The starting design was a 113-residue nanobody set against a pentatricopeptide repeat-containing protein, or possibly one domain of it, from the 50 kb inversion clade. All structures and effects described here are computational, with predictions rather than assays deciding each outcome.

Target sequence: MHGLGSGASIITFLKACKSSEQLKQVHASIIYRGLEQDQFLISLFIPLSHTLSTLSYTSSVFLRVLTPSTFLWNTLIKSHCHNNCFSQTLTVFARMKAHGVLPDTFTYPSVIKAYCTTCMLRKGKSLHGSAFRCGVHRDLYVATSLVNMYGKFEHIADARRVFDGMSKRSVVS

Starting nanobody: QVQLVESGGGLVQPGRSLRLSCAASGYSIKDLIMAWYRQAPGKQRELVASIDFEDDADYADSVKGRFTISRDNGKNTVYLQMNSLKPEDTAVYYCNVAGTDYWGQGTQVTVSS

Structure prediction before any mutation:
Amino acid sequence: MHGLGSGASIITFLKACKSSEQLKQVHASIIYRGLEQDQFLISLFIPLSHTLSTLSYTSSVFLRVLTPSTFLWNTLIKSHCHNNCFSQTLTVFARMKAHGVLPDTFTYPSVIKAYCTTCMLRKGKSLHGSAFRCGVHRDLYVATSLVNMYGKFEHIADARRVFDGMSKRSVVS
Amino acid sequence: QVQLVESGGGLVQPGRSLRLSCAASGYSIKDLIMAWYRQAPGKQRELVASIDFEDDADYADSVKGRFTISRDNGKNTVYLQMNSLKPEDTAVYYCNVAGTDYWGQGTQVTVSS
């Protein structure tokens, strides 16, 4: 009845998981116990699945979640980005927006890096505008990601503008 | 494994046009970001244009307004339309899956009177 006990035993199994075969056993246990909608468990499964299995398998597990939270979207985005799957990072971001889920301070650094690495400057500048309108442009990690992006594209004035805003934000706060 | 084959290069006079093609096989490009790079002799490879899965494109300043990147997912092919060619555009042009080490072997473009 209370899934917390079942979830706790699966967390123990996840911590011990070291192989693709064990990962599939954990997944089967999640399904058998009816926990496919436990987004905390899925958020722990996703990075492990990238390490021990494939992007395709990881994506299929995520797709079974009916109403992914912002946290779960961010988990998938971060996991794809960490594994250098930059086109897929941006595809997931596009789907997140299409589902009406707003990006936050945990979304932007991965997506900015993905646009930077795939050489999509115009899209990266659009994200800068979005972050500004949402008031998250002052977050240290978001701002640092923007500085790195503009620096790579040799847009020094934009990089300097973001960097100067970090100093002004520090003075104001 | 994605295989990329560029074609359409050649020798042309300044002011003329060429259209480069990059045929991909072994994997669909529909959800990928694709790019064109170029490398002149003795120079580093430089970005020319990139296009995402929503058909939004970015261009290097030196080619903006003259070059157009496009894609045809049905043919699994990316194109680079190169108008108003200049001697400075002389290079080997490479197709790339953006953010990866998947490169074509290149096609030579030479702009010379």
């Amino acid at each position: 009845m209370h899934g917390l006990g079942s979830g706790a035993s699966i967390i123990t199994f996840l911590k011990a998981c070291k192989s693709s075969e064990q990962l599939k056993q954990v997944h089967a246990s999640i399904i058998y116990r009816g926990l496919e909608q436990d987004q905390f468990l899925i958020s722990l499964f996703i990075p492990l699945s990238h390490t021990l299995s494939t992007l395709s398998y990881t994506s299929s597990v995520f797709l079974r979640v009916l109403t992914p939270s912002t946290f779960l979207w961010n988990t998938l985005i971060k996991s794809h980005c960490h594994n250098n799957c930059f086109s897929q990072t941006l595809t997931v971001f596009a789907r997140m927006k299409a589902h009406g889920v707003l990006p936050d301070t945990f979304t932007y650094p991965s997506v900015i890096k993905a646009y930077c690495t795939t050489c999509m400057l115009r899209k990266g500048k659009s994200l800068h505008g979005s972050a500004f309108r949402c008031g998250v442009h002052r977050d240290l990690y978001v701002a640092t990601s923007l500085v790195n992006m503009y620096g790579k594209f040799e847009h020094i004035a934009d990089a300097r503008r973001v960097f100067d805003g970090m100093s002004k934000r520090s003075v104001v706060s | 494994q994605v295989q990329l084959v560029e074609s359409g290069g050649g020798l042309v006079q300044p002011g003329r046009s060429l259209r480069l093609s990059c045929a991909a096989s072994g994997y669909s490009i529909k959800d990928l970001i694709m790019a064109w790079y170029r490398q002149a002799p003795g120079k580093q490879r430089e970005l020319v244009a990139s296009i995402d899965f929503e058909d939004d494109a970015d261009y290097a300043d030196s080619v903006k307004g003259r070059f157009t990147i496009s894609r045809d997912n049905g043919k699994n092919t990316v194109y680079l339309q190169m108008n108003s060619l200049k001697p400075e555009d002389t290079a080997v042009y490479y197709c790339n899956v953006a953010g990866t080490d998947y490169w074509g072997q290149g096609t030579q473009v030479t702009v010379s009177s």

Residues are numbered sequentially along each chain, not by an antibody scheme. The nanobody sat on helical stretches of the target around Ser87 and Thr118 and on the loop residues Cys119 and Met120. CDR2 supplied most of the contacts: Phe53 lay against a helix, Ser50 and Asp58 hydrogen-bonded to the target's backbone, and Asp52, Glu54 and Asp56 formed salt bridges with its Lys123. Ile33 in CDR1, Leu47 in the framework and Ala98 in CDR3 completed the interface. Each candidate was built on the best design so far and compared with it.

Leucine in place of Asp58 in CDR2 was worth a look, because it was predicted to impair binding severely. The aspartate had rested against the target's Met120, Leu121 and Arg122 and hydrogen-bonded to the backbone of the latter two. Leucine's side chain cannot make such bonds, which may be why the variant could not be placed reliably.

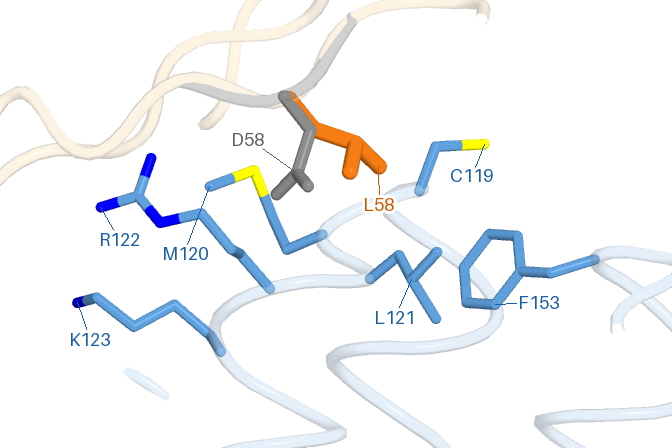
Leucine in place of Asp58, laid onto the earlier pose near the target's Met120, Leu121 and Arg122, with the old side chain gray, the new one orange and target residues blue. Dashes in these pictures mark polar contacts in a single prediction; the text counts only contacts that most of the models share.

The variant with asparagine in place of Phe53 in CDR2 was expected to bind far less tightly than the best design so far. The ring had covered the target's Leu90, Thr91 and Ala94, and no dependable pose emerged without it. A small polar amide was presumably poor cover for this largely nonpolar patch.

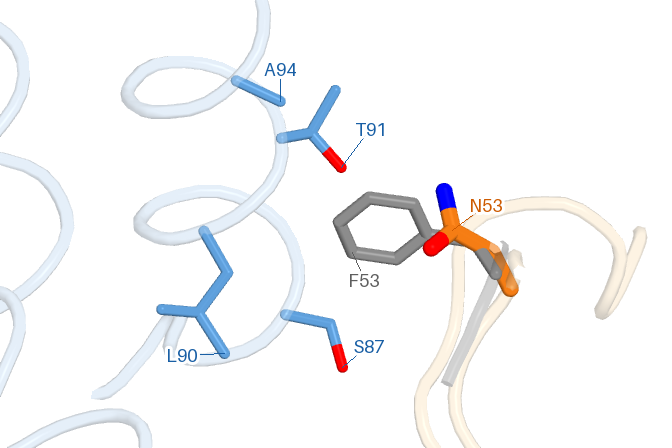
Asparagine in place of Phe53, with the target's Leu90, Thr91 and Ala94.

With tyrosine in place of Phe53, modelled binding deteriorated sharply, and the placement was again uncertain. Tyrosine keeps the ring and adds only a hydroxyl, so the patch around the target's Leu90 and Ala94 may have lacked either room or a hydrogen-bond partner for that group.

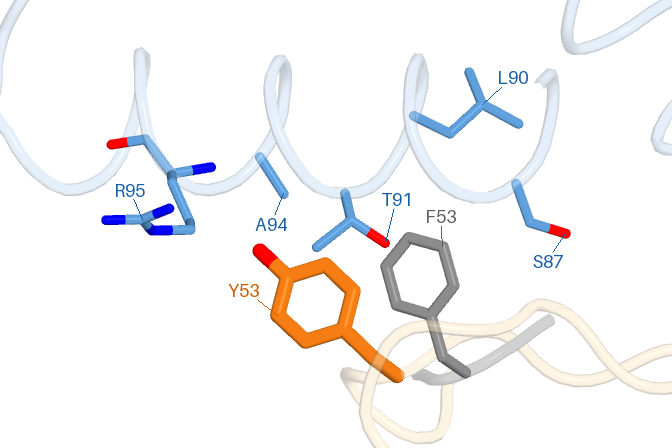
Tyrosine in place of Phe53, with the target's Leu90, Thr91, Ala94 and Arg95.

The next candidate combined glutamate in place of Asp31 in CDR1 with tyrosine in place of Phe53, and its affinity was estimated to be far lower. Asp31 had only grazed the target's Ser87 and Thr91. The tyrosine alone had already unsettled the complex, so the doubtful pose here said little about glutamate.

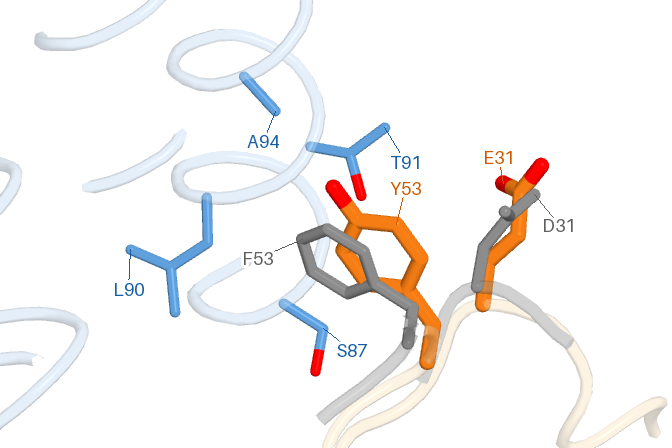
Glutamate in place of Asp31 and tyrosine in place of Phe53, with the target's Ser87, Leu90, Thr91 and Ala94.

Per the model, glutamate in place of Asp58 probably left recognition of the target intact. It kept the aspartate's packing and its hydrogen bonds to the backbone of the target's Leu121 and Arg122, and also reached the backbone of Lys123. The carboxylate seemed to matter more than the length of the side chain. With no clear gain, the mutation was not carried forward.

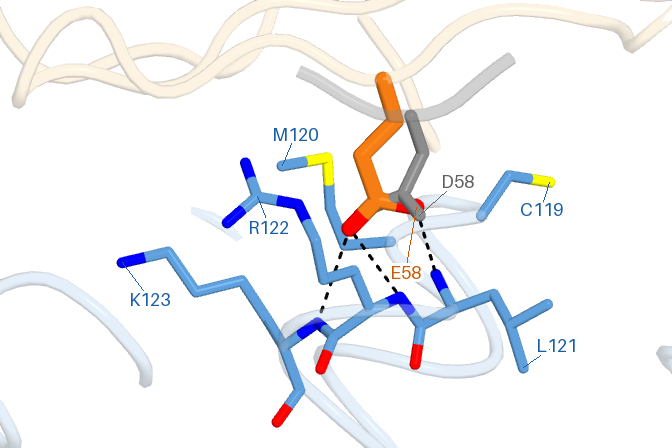
Glutamate in place of Asp58, with the target's Met120, Leu121, Arg122 and Lys123.

Glutamate in place of Ile33 in CDR1 merited a look, because it greatly weakened predicted binding. Isoleucine had nestled against the target's Thr118 and Met120 while its backbone hydrogen-bonded to Ser87. The variant found no convincing position, plausibly because burying a charge against those uncharged side chains is costly.

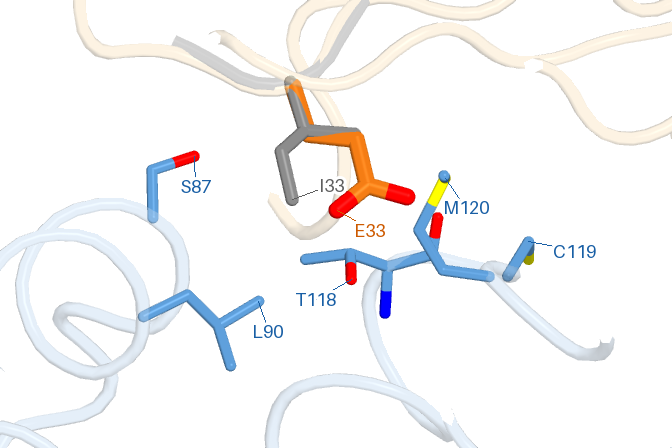
Glutamate in place of Ile33, laid onto the earlier pose near the target's Ser87, Thr118 and Met120.

The variant with histidine in place of Asp58 was expected to bind less tightly. Histidine lay against the target's Leu121 and Phe153 but made none of the aspartate's hydrogen bonds, and the neighbouring binder residue Ala57 lost its backbone bond to Arg122. Together with the leucine and glutamate results, this suggested that packing could not replace a carboxylate accepting bonds from the target's backbone.

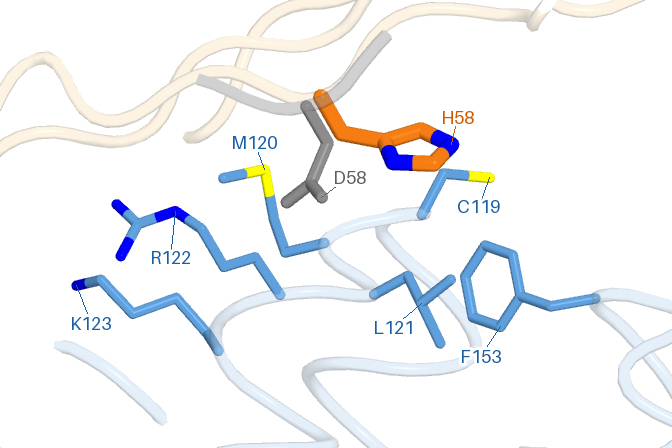
Histidine in place of Asp58, with the target's Leu121, Arg122 and Phe153.

With glutamine in place of Leu32 in CDR1 and leucine in place of Phe53, predicted binding deteriorated. Glutamine brushed the target's Ser87 and Gln88 much as Leu32 had. Leu53 merely skimmed Ser87 and Thr91, giving up the ring's hold on Leu90 and Ala94. That lost coverage was a plausible cause, although neither mutation was tested alone.

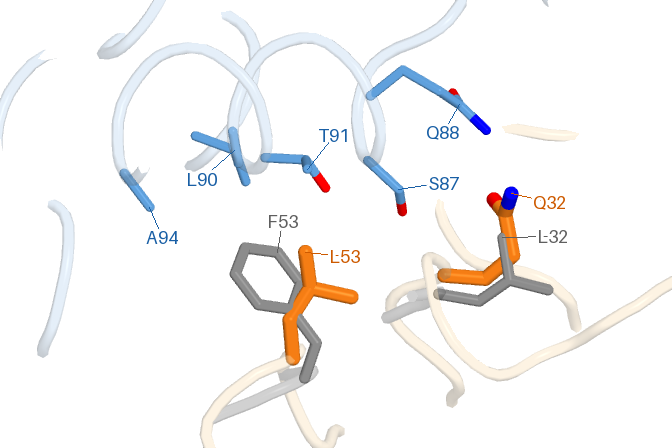
Glutamine in place of Leu32 and leucine in place of Phe53, with the target's Ser87, Gln88, Leu90, Thr91 and Ala94.

With leucine in place of Asp56 in CDR2, affinity was estimated to be much lower than that of the best design so far. The aspartate had formed salt bridges with the target's Arg122 and Lys123. Leucine offered these positive side chains no countercharge, a likely reason that the complex became poorly defined.

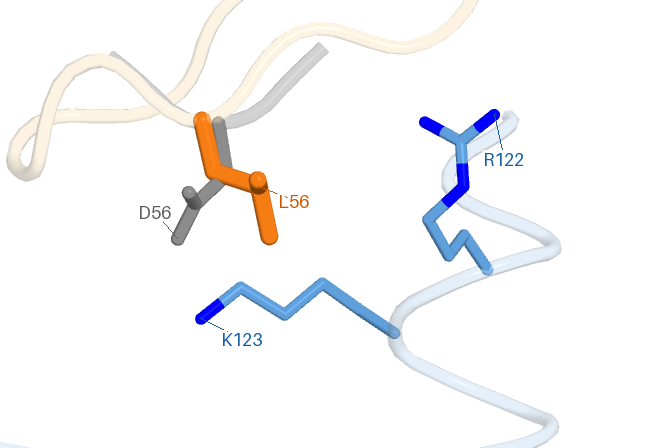
Leucine in place of Asp56, with the target's Arg122 and Lys123.

Per the model, aspartate in place of Leu32 probably impaired recognition badly, leaving no trustworthy pose. Leu32 had made only glancing contact with the target's Ser87 and Gln88, so the contacts did not explain the loss. The leucine may instead have helped to shape CDR1.

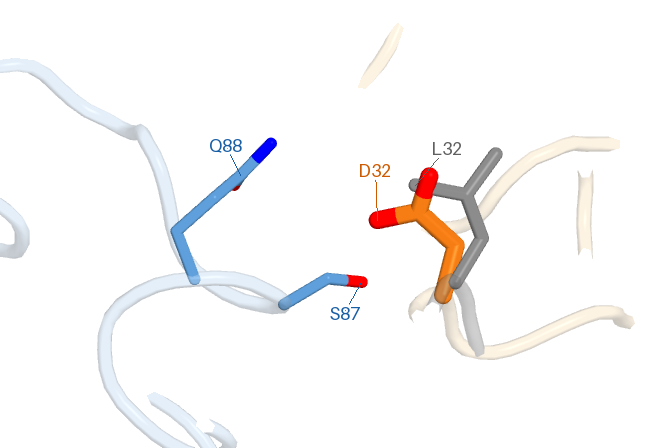
Aspartate in place of Leu32, laid onto the earlier pose near the target's Ser87 and Gln88.

Proline in place of Ile33, together with serine in place of Asp56, was worth examining, because the pair was predicted to weaken binding greatly. The pose was unreliable, and either mutation could have been responsible. Proline constrains the backbone and removes its amide hydrogen where Ile33 had bonded to the target's Ser87, while serine lacks the charge that had paired with Arg122 and Lys123.

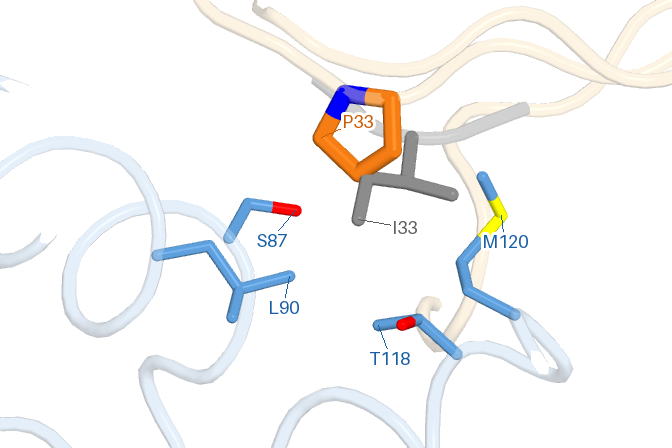
Proline in place of Ile33, with the target's Ser87, Thr118 and Met120.

The variant with tyrosine in place of Asp56 was expected to bind far less tightly, and it could not be positioned with confidence. An aromatic ring can lie along arginine or lysine, but it cannot form a salt bridge. As with leucine, the missing negative charge beside the target's Arg122 and Lys123 was the simplest explanation.

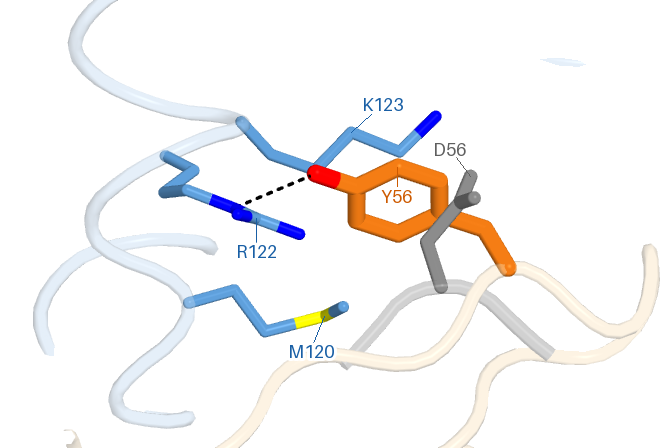
Tyrosine in place of Asp56, with the target's Met120, Arg122 and Lys123.

With leucine in place of Phe53 and isoleucine in place of Gly99 in CDR3, modelled binding deteriorated steeply, and the pose was left in doubt. Gly99 had just touched the target's Phe86, Thr117 and Thr118, where a branched side chain might have been crowded. That possibility could not be separated from the loss of the ring over Leu90, Thr91 and Ala94.

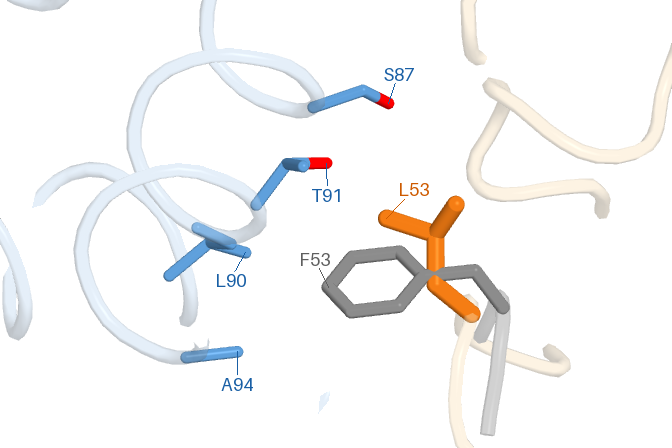
Leucine in place of Phe53, laid onto the earlier pose near the target's Leu90, Thr91 and Ala94.

With histidine in place of Ser50 in CDR2, estimated affinity was far lower. Serine had sat against the target's Cys119 and hydrogen-bonded to its backbone. The variant had no well-supported pose, perhaps because an imidazole ring was too large to make that bond in the same space.

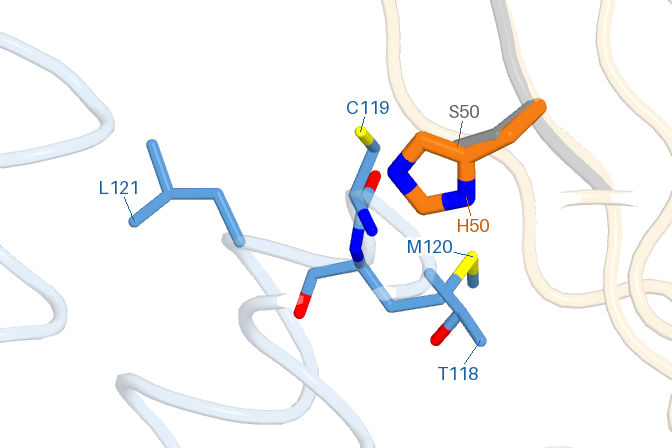
Histidine in place of Ser50, laid onto the earlier pose near the target's Thr118, Cys119 and Met120.

Per the model, arginine in place of Tyr27 in CDR1 probably enhanced recognition. Tyrosine had made no consistent contact, whereas the long, polar arginine just reached the target's Gln88. So light a touch did not fully explain the gain. This candidate became the best design so far.

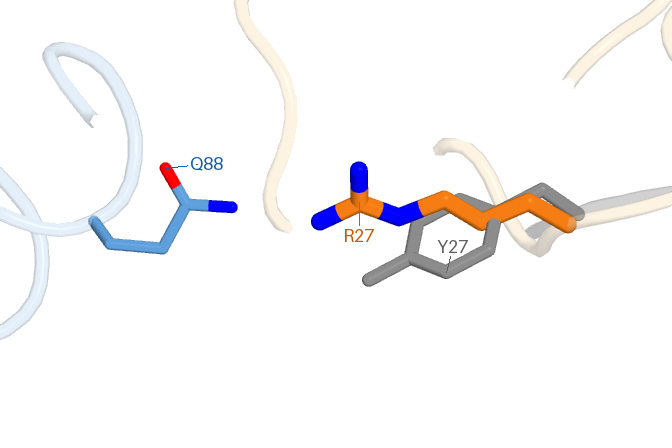
Arginine in place of Tyr27, with the target's Gln88.

Tryptophan in place of Asp31, together with glycine in place of Asp55 in CDR2, deserved a look, because the pair was predicted to improve binding over the Arg27 design. Tryptophan grazed the target's Ser87 and Thr91 as the aspartate had, and position 55 had no lasting contact before or after. The larger ring may have covered more surface, or glycine may have eased a turn in CDR2, but the contacts singled out neither. Both mutations were kept alongside Arg27.

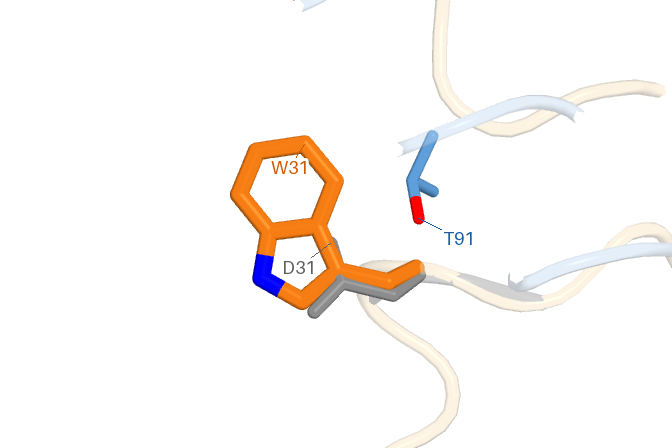
Tryptophan in place of Asp31, with the target's Thr91.

The variant with glycine in place of Ser50 was expected to bind much less tightly than this updated design. The hydrogen bond and packing with the target's Cys119 disappeared, leaving a faint contact with Met120, and the binder's Asp52 also lost its packing against Met120. Since both a larger and a smaller residue had fared poorly, the site appeared to need serine's compact hydroxyl.

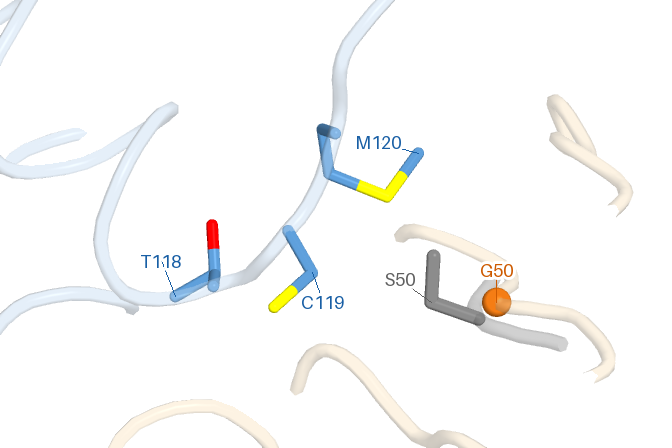
Glycine in place of Ser50, with the target's Thr118, Cys119 and Met120.

With valine in place of Ile33, predicted binding improved. Valine preserved the backbone hydrogen bond to the target's Ser87 and the nonpolar contact with Thr118 and Met120, and it now packed against Ser87 as well. Being one carbon smaller, it may have let CDR1 settle closer. The mutation was kept.

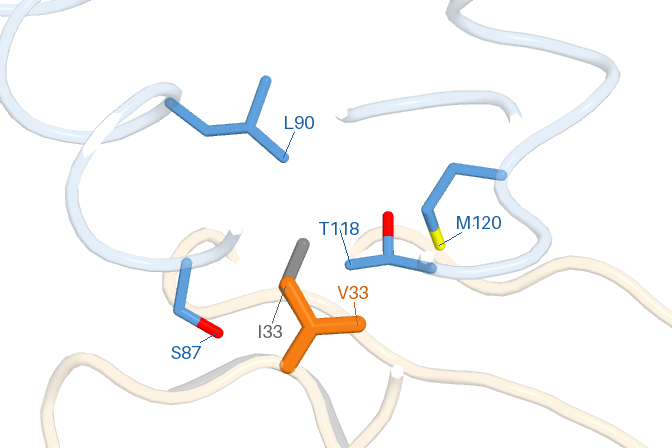
Valine in place of Ile33, with the target's Ser87, Thr118 and Met120.

The best design overall carried Arg27, Trp31, Val33 and Gly55. It was predicted to bind far better than the starting nanobody, with a confidently modelled interface. In that complex, Trp31 rested against the target's Thr91, and Asp56 kept a salt bridge with Lys123, though no longer with Arg122.

Final nanobody: QVQLVESGGGLVQPGRSLRLSCAASGRSIKWLVMAWYRQAPGKQRELVASIDFEGDADYADSVKGRFTISRDNGKNTVYLQMNSLKPEDTAVYYCNVAGTDYWGQGTQVTVSS

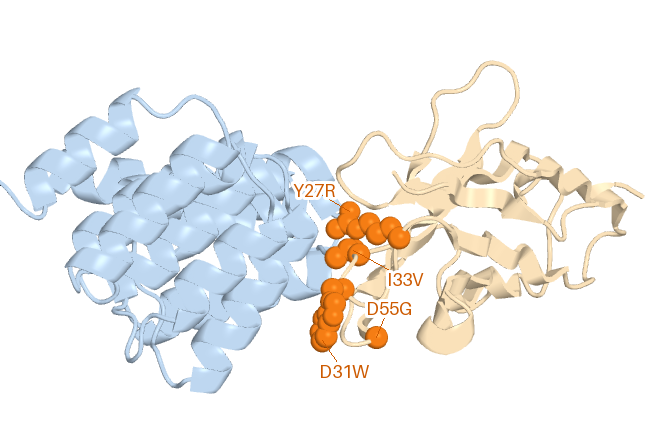
The whole final complex, with the target pale blue, the binder pale orange and the side chains that differ from the start as orange spheres.

Against this target, the predictions favored a CDR2 that kept its original contacts. That meant phenylalanine at 53 over the target's Leu90, Thr91 and Ala94, serine at 50 for the backbone of Cys119, aspartate at 56 facing Lys123, and either acidic residue at 58 for the backbone of Leu121 and Arg122. The binder's Asp52, Glu54, Leu47, Ala57 and Ala98 also carried contacts but were never varied. In CDR1, the predictions favored a small branched nonpolar residue at 33, with valine ahead of isoleucine. At the margins they favored arginine at 27 and the pairing of tryptophan at 31 with glycine at 55. They argued against removing the negative charge at 56 or 58, adding one at 32 or 33, making the side chain at 50 larger or smaller, and replacing Phe53, even with tyrosine.